# Side-chain requirements of an antibody Fv modelled against nitrogen regulatory protein P-II

The target was the bacterial nitrogen regulatory protein P-II. Its site was a largely helical surface of charged and nonpolar side chains, bordered by loops.

Target sequence: MKLVIFVLNKEEYLNEVLEAFVELGISGATVIDSVGMGRILAHDIPIFAGFRNLLQESRPGNKTILTAVEDDKVELILQTLERMIGSFDEPGNGIFMSLPLDLVKGIHQF

Starting Fv: VH: QVQLQQSGPRLVRPSQTLSLTCAISGDSVSTSGVAWSWIRQSPSRGLEWLGRTYYAGSWNNEYAVSVKSRITVNPDTSRNQFTLQLNSVTPEDTALYYCARSGDSGQRLAFAYWGQGTLVTVSS VL: QSALTQPASVSGSPGQSITISCTGTSSMERRLVFVTWYQQHPDKAPKVLLYYLDIRPSGVSSRFSGSKSGNTASLTISGLQAEDQADYHCSSFANIKEIVFGGGTKLTVL

The helices contributed target Tyr13, Glu16, Glu19, Ala20, Val22, Glu23 and Leu24, together with Lys73, Leu76, Thr80, Arg83 and Met84. The loops added Gly25, Gln109 and Phe110. Below, binder residues carry the prefix VH or VL, unprefixed residues belong to the target, and numbering is sequential along each chain.

All structures and binding outcomes were computed, not measured. Each mutant was built on and compared with the reference, the best design up to that point, beginning with the starting Fv.

## CDR-H3 and CDR-L1 along the acidic helix

VH G103L placed a leucine in CDR-H3, where the glycine had no consistent contact with the target. Carrying it, the Fv was predicted to bind much like the reference, and the glycine was kept. The leucine made no steady contact either. Elsewhere, salt bridges formed from VH Arg52 to Glu23 and from VL Arg31 to Glu16, while VH Arg108 lost its packing against Glu23 and VL Tyr52 its packing against Leu76. These shifts apparently brought no net benefit.

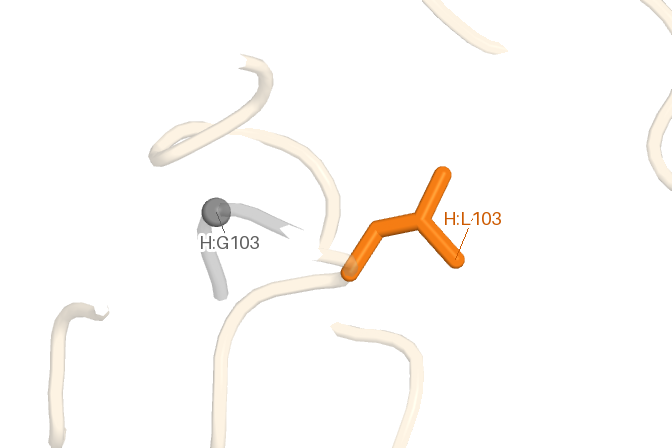
VH G103L, with the old binder overlaid on the new pose and no target residue near enough to draw; close-ups show the old side chain in gray, the new one in orange and target residues in blue. Here and below, any dashes link polar atoms that lie close in one sampled model; only those that persist from model to model count as bonds in the text.

VL F34Y added a hydroxyl to a CDR-L1 ring that lay against Ala20, Glu23, Leu24 and Thr80. Predicted affinity fell sharply, and the mutant was set aside. It could not be placed on the target with confidence, so its contacts were unknown. Possibly the patch around the ring offered neither room for a hydroxyl nor a partner to compensate for the water it would shed on burial.

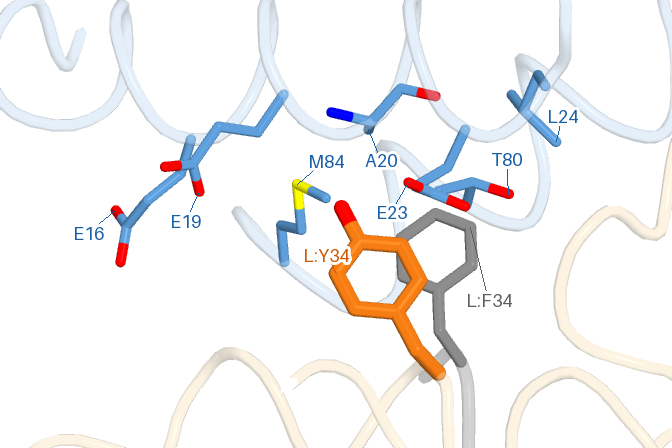
VL F34Y with target Glu16, Glu19, Ala20, Glu23, Leu24, Thr80 and Met84.

VH S105G removed the side chain of a CDR-H3 serine that had no regular partner on the target. The replacement left the modelled Fv about as sticky as before and was not retained. The glycine also stayed free of steady contacts, suggesting that the serine side chain had contributed little.

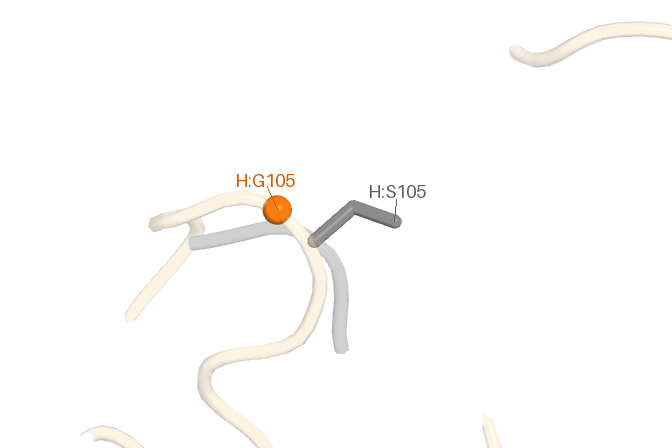
VH S105G, with no target residue close enough to be shown.

VL R30A shortened a CDR-L1 arginine that rested on Tyr13, Glu16 and Met84 and formed a salt bridge with Glu16. Set against the reference, this mutant was a weaker predicted binder, so the arginine stayed. Alanine still touched Glu16, but lost the salt bridge and no longer reached Tyr13 or Met84. Either charge or packing could have mattered, since both were removed at once.

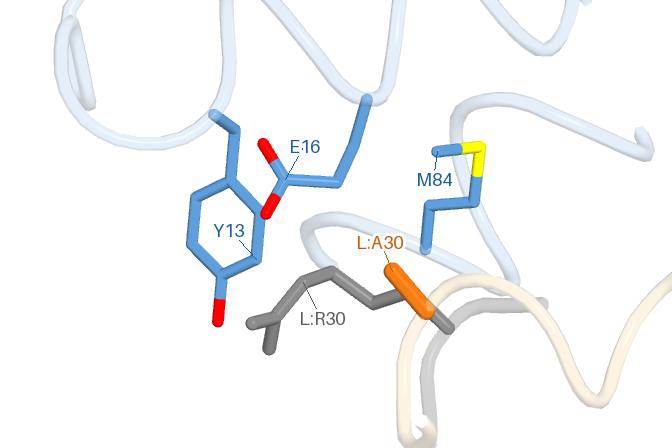
VL R30A with target Tyr13, Glu16 and Met84.

VH R108W exchanged a CDR-H3 arginine that hydrogen-bonded to the Val22 backbone and met Glu23 through packing and a salt bridge. The result was much poorer computed binding, and the reference stood. No reliable pose emerged to explain the loss. The large, rigid indole may have been hard to accommodate where a flexible side chain had fitted, and the salt bridge may have mattered in this particular reference.

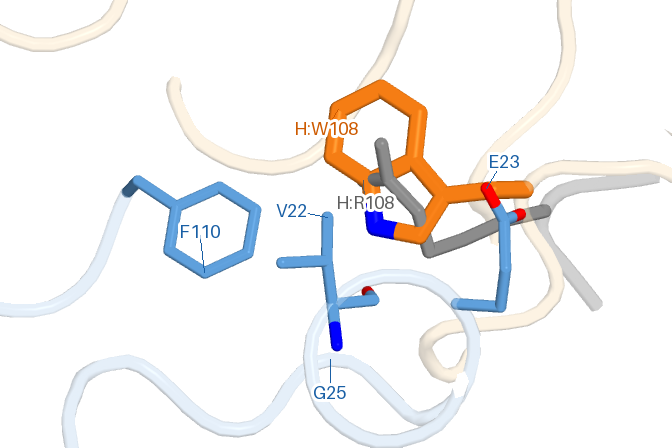
VH R108W with target Val22, Glu23, Gly25 and Phe110.

VH L109S put a small polar residue at the next position, where leucine had leaned on Glu23. With serine there, the Fv was expected to bind more strongly, and it became the new reference. VH Ser109 hydrogen-bonded to Glu23 through both its backbone and its side chain. A carboxylate is a good hydrogen-bond acceptor, and removing the leucine may have let the main chain approach it. The mutant did not separate the contributions of the backbone and the hydroxyl.

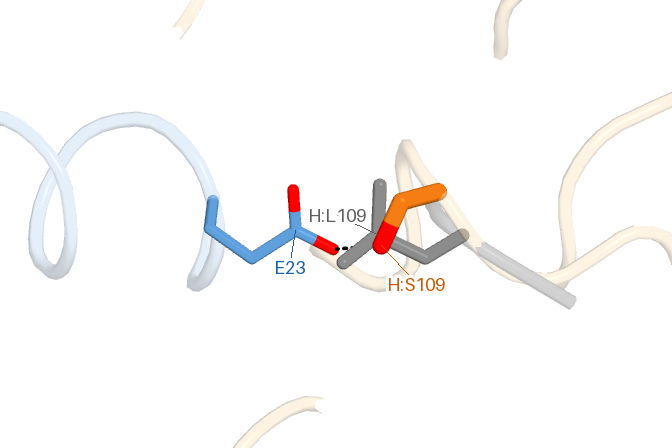
VH L109S with target Glu23.

## CDR-H1 and CDR-H2

VH A35L enlarged a CDR-H1 alanine that made no lasting contact with the target. Predicted affinity stayed level, and the alanine was kept. Leucine found no steady partner either, so the extra bulk seemed to be tolerated without reaching the site.

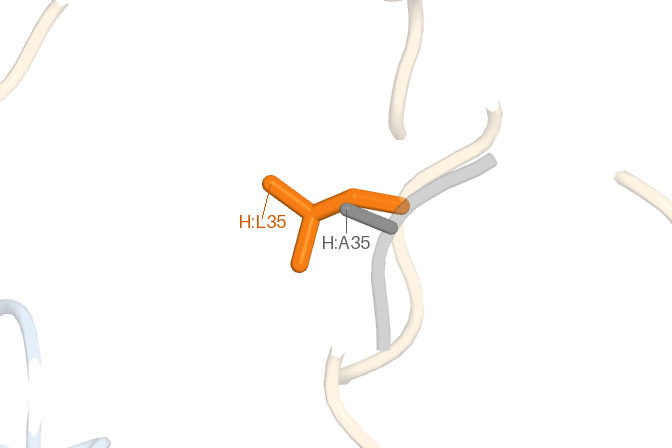
VH A35L, with no target residue within drawing range.

VH A56Y introduced an aromatic ring into CDR-H2, where the reference alanine touched Phe110. In the model this made the Fv neither more nor less sticky, and it was not carried forward. The tyrosine lay against Gln109 and Phe110 and hydrogen-bonded to the backbone of Ser27. The added contacts did not account for the unchanged outcome, although packing against the end of a chain, which is often mobile, may be worth little.

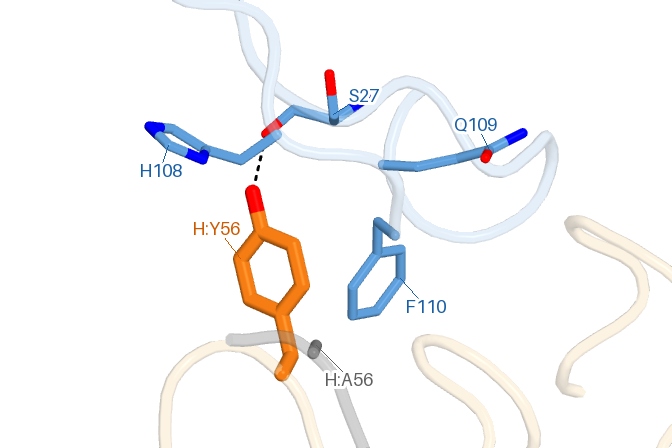
VH A56Y with target Ser27, His108, Gln109 and Phe110.

## The VH and VL surfaces around Glu23

VL F34V substituted a short, branched side chain for the ring that covered Ala20, Glu23, Leu24 and Thr80. Relative to the reference, the mutant was predicted to bind more weakly and was dropped. Valine reached only Glu23. VL Tyr52 also lost its hydrogen bond to the Glu23 backbone, and the backbone bond from VH Arg108 moved from the side chain of Glu23 to its main chain. Valine was probably too small to span this patch, despite being nonpolar.

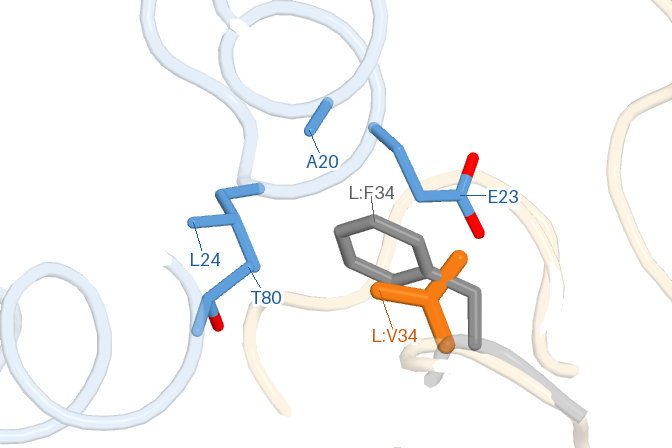
VL F34V with target Ala20, Glu23, Leu24 and Thr80.

VH A110I added bulk at a CDR-H3 alanine with no consistent target contact. The outcome was improved predicted binding, and this mutant, which also carried VH L109S, became the reference. Isoleucine made no steady contact of its own, but VL Tyr52 gained a hydrogen bond to the Glu23 side chain. The effect was therefore likely indirect, perhaps through packing within the Fv that positioned the contacting loops.

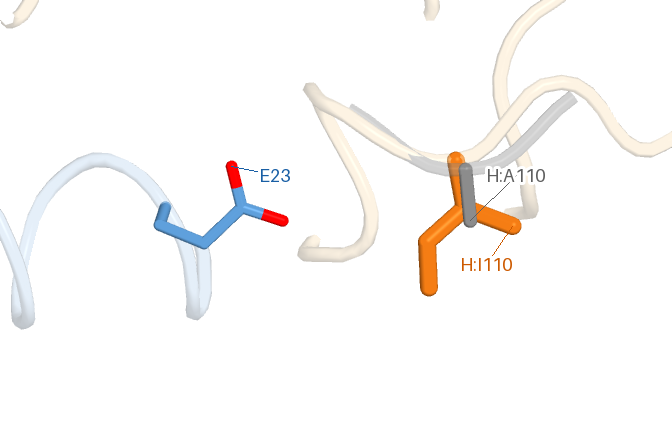
VH A110I with target Glu23.

VL F34M offered a flexible thioether in place of the ring seated on Ala20, Glu23, Leu24 and Thr80. Carrying methionine, the Fv was expected to be a weaker binder, and phenylalanine remained. Methionine touched the same residues, but VH Arg108 lost its packing and backbone hydrogen bond with Glu23. VL Tyr52 lost its bond to the Glu23 side chain while gaining a backbone bond to Arg83. The flat, rigid ring may thus have helped to organize neighbouring contacts as well as covering the patch.

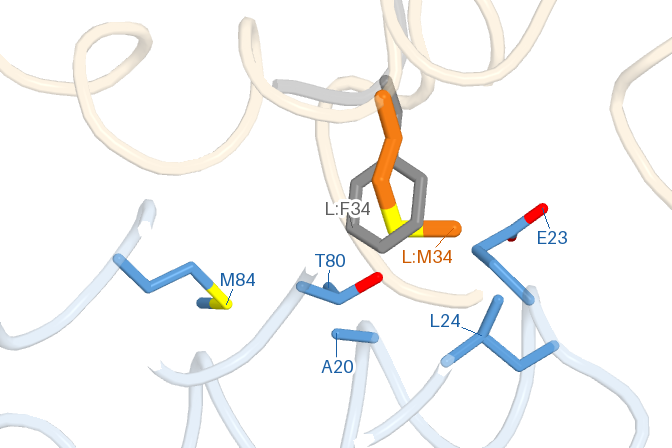
VL F34M with target Ala20, Glu23, Leu24, Thr80 and Met84.

VH S109I replaced the serine whose backbone and hydroxyl both bonded to Glu23. Computed affinity was essentially unchanged, and serine was retained. Isoleucine preserved the backbone bond and packed against Glu23, while VH Gln107 gained a main-chain bond to the Glu23 backbone. The hydroxyl therefore appeared replaceable. Serine and isoleucine shared a backbone bond that leucine had lacked, making that bond the more plausible source of the earlier gain.

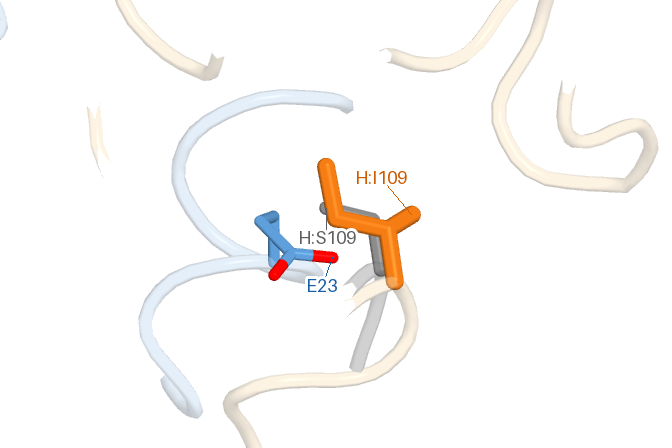
VH S109I with target Glu23.

VH R108Y altered an arginine that, in this reference, lay against Val22 and Glu23 and bonded to Glu23 through its backbone, with no salt bridge. The replacement left predicted stickiness about the same and was not adopted. Tyrosine lost the packing but kept the backbone bond. New backbone bonds ran from VH Ser105 to Lys73, VH Gln107 to Glu23 and VL Tyr52 to Arg83. Positive charge seemed dispensable here. The contrast with tryptophan could have reflected ring size or the intervening changes in CDR-H3.

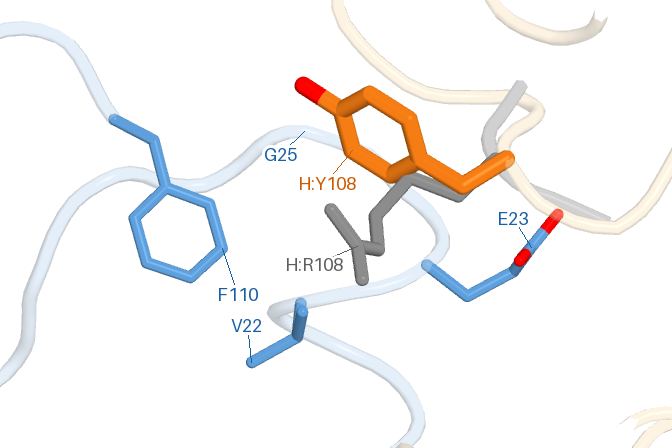
VH R108Y with target Val22, Glu23, Gly25 and Phe110.

## The flanks at Glu16 and Gly25

VL R30L put an uncharged side chain in place of the arginine that packed against Tyr13, Glu16 and Met84 and paired with the Glu16 carboxylate. Compared with the reference, the mutant was a weaker binder in the prediction and was discarded. Leucine kept all the packing partners but not the salt bridge, and VL Tyr52 gained a backbone bond to Arg83. Taken with the alanine mutant, this pointed to the charge pair as the feature that packing could not replace.

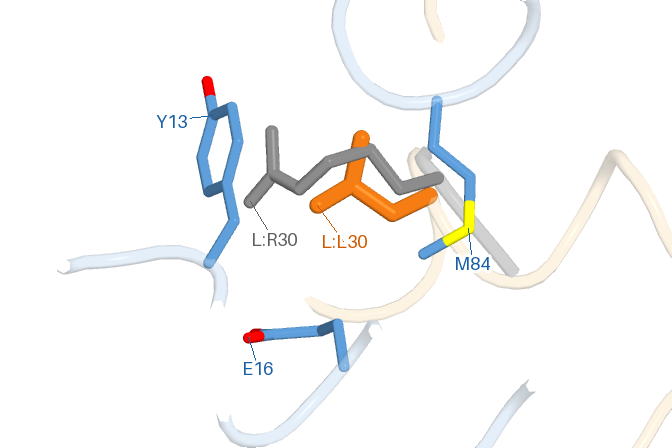
VL R30L with target Tyr13, Glu16 and Met84.

VH G106K added a long, positive side chain to a CDR-H3 glycine that only grazed Glu23, Leu24, Gly25 and Lys73. On balance, modelled binding was poorer, and glycine was kept. Lysine merely brushed Glu23, Gly25 and Gln109, forming no salt bridge. VH Arg108 lost its packing against Val22 and Glu23 and its backbone bond to Glu23, although VL Tyr52 gained a backbone bond to Arg83. Glycine may have allowed a loop shape or close approach that lysine disturbed.

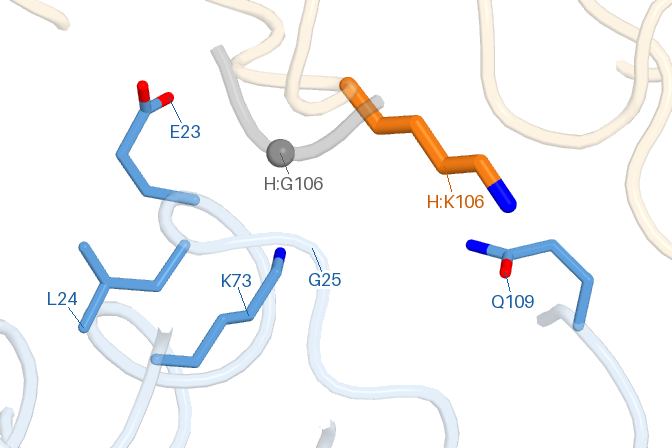
VH G106K with target Glu23, Leu24, Gly25, Lys73 and Gln109.

## The interface as a whole

The best design of the series was VH L109S/A110I. It was predicted to bind far better than the starting Fv, and its interface was modelled with moderate confidence.

Final Fv: VH: QVQLQQSGPRLVRPSQTLSLTCAISGDSVSTSGVAWSWIRQSPSRGLEWLGRTYYAGSWNNEYAVSVKSRITVNPDTSRNQFTLQLNSVTPEDTALYYCARSGDSGQRSIFAYWGQGTLVTVSS VL: QSALTQPASVSGSPGQSITISCTGTSSMERRLVFVTWYQQHPDKAPKVLLYYLDIRPSGVSSRFSGSKSGNTASLTISGLQAEDQADYHCSSFANIKEIVFGGGTKLTVL

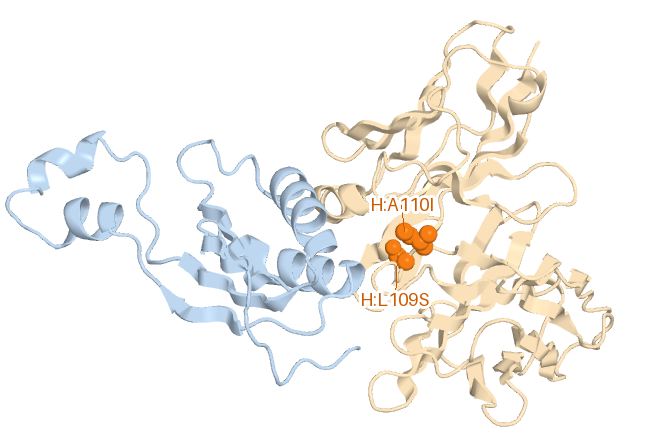
The final complex, with the target in pale blue, the Fv in pale orange and the side chains of VH L109S/A110I as orange spheres.

The predictions favored a binder that surrounded Glu23 with hydrogen bonds, supplied by VL Tyr52 and the backbone at VH positions 108 and 109. Serine or isoleucine served at VH 109, and arginine or tyrosine at VH 108 in the final loop. Isoleucine was preferred to alanine at VH 110, apparently as indirect support.

In VL, they favored phenylalanine at position 34 over the Ala20, Leu24 and Thr80 patch, and arginine at position 30 opposite Glu16. Salt bridges from VL Arg31 to Glu19 and VL Asp54 to Arg83 completed the interface, along with packing by VL Val33, VL Phe93 and VL Ile96, though none of these residues was varied.

The predictions argued against hydroxylating, shrinking or loosening the side chain at VL 34, removing the charge at VL 30, and placing tryptophan at VH 108 or lysine at VH 106. The larger side chains tried at VH 35, 56 and 103 brought no predicted advantage, even where they added contacts.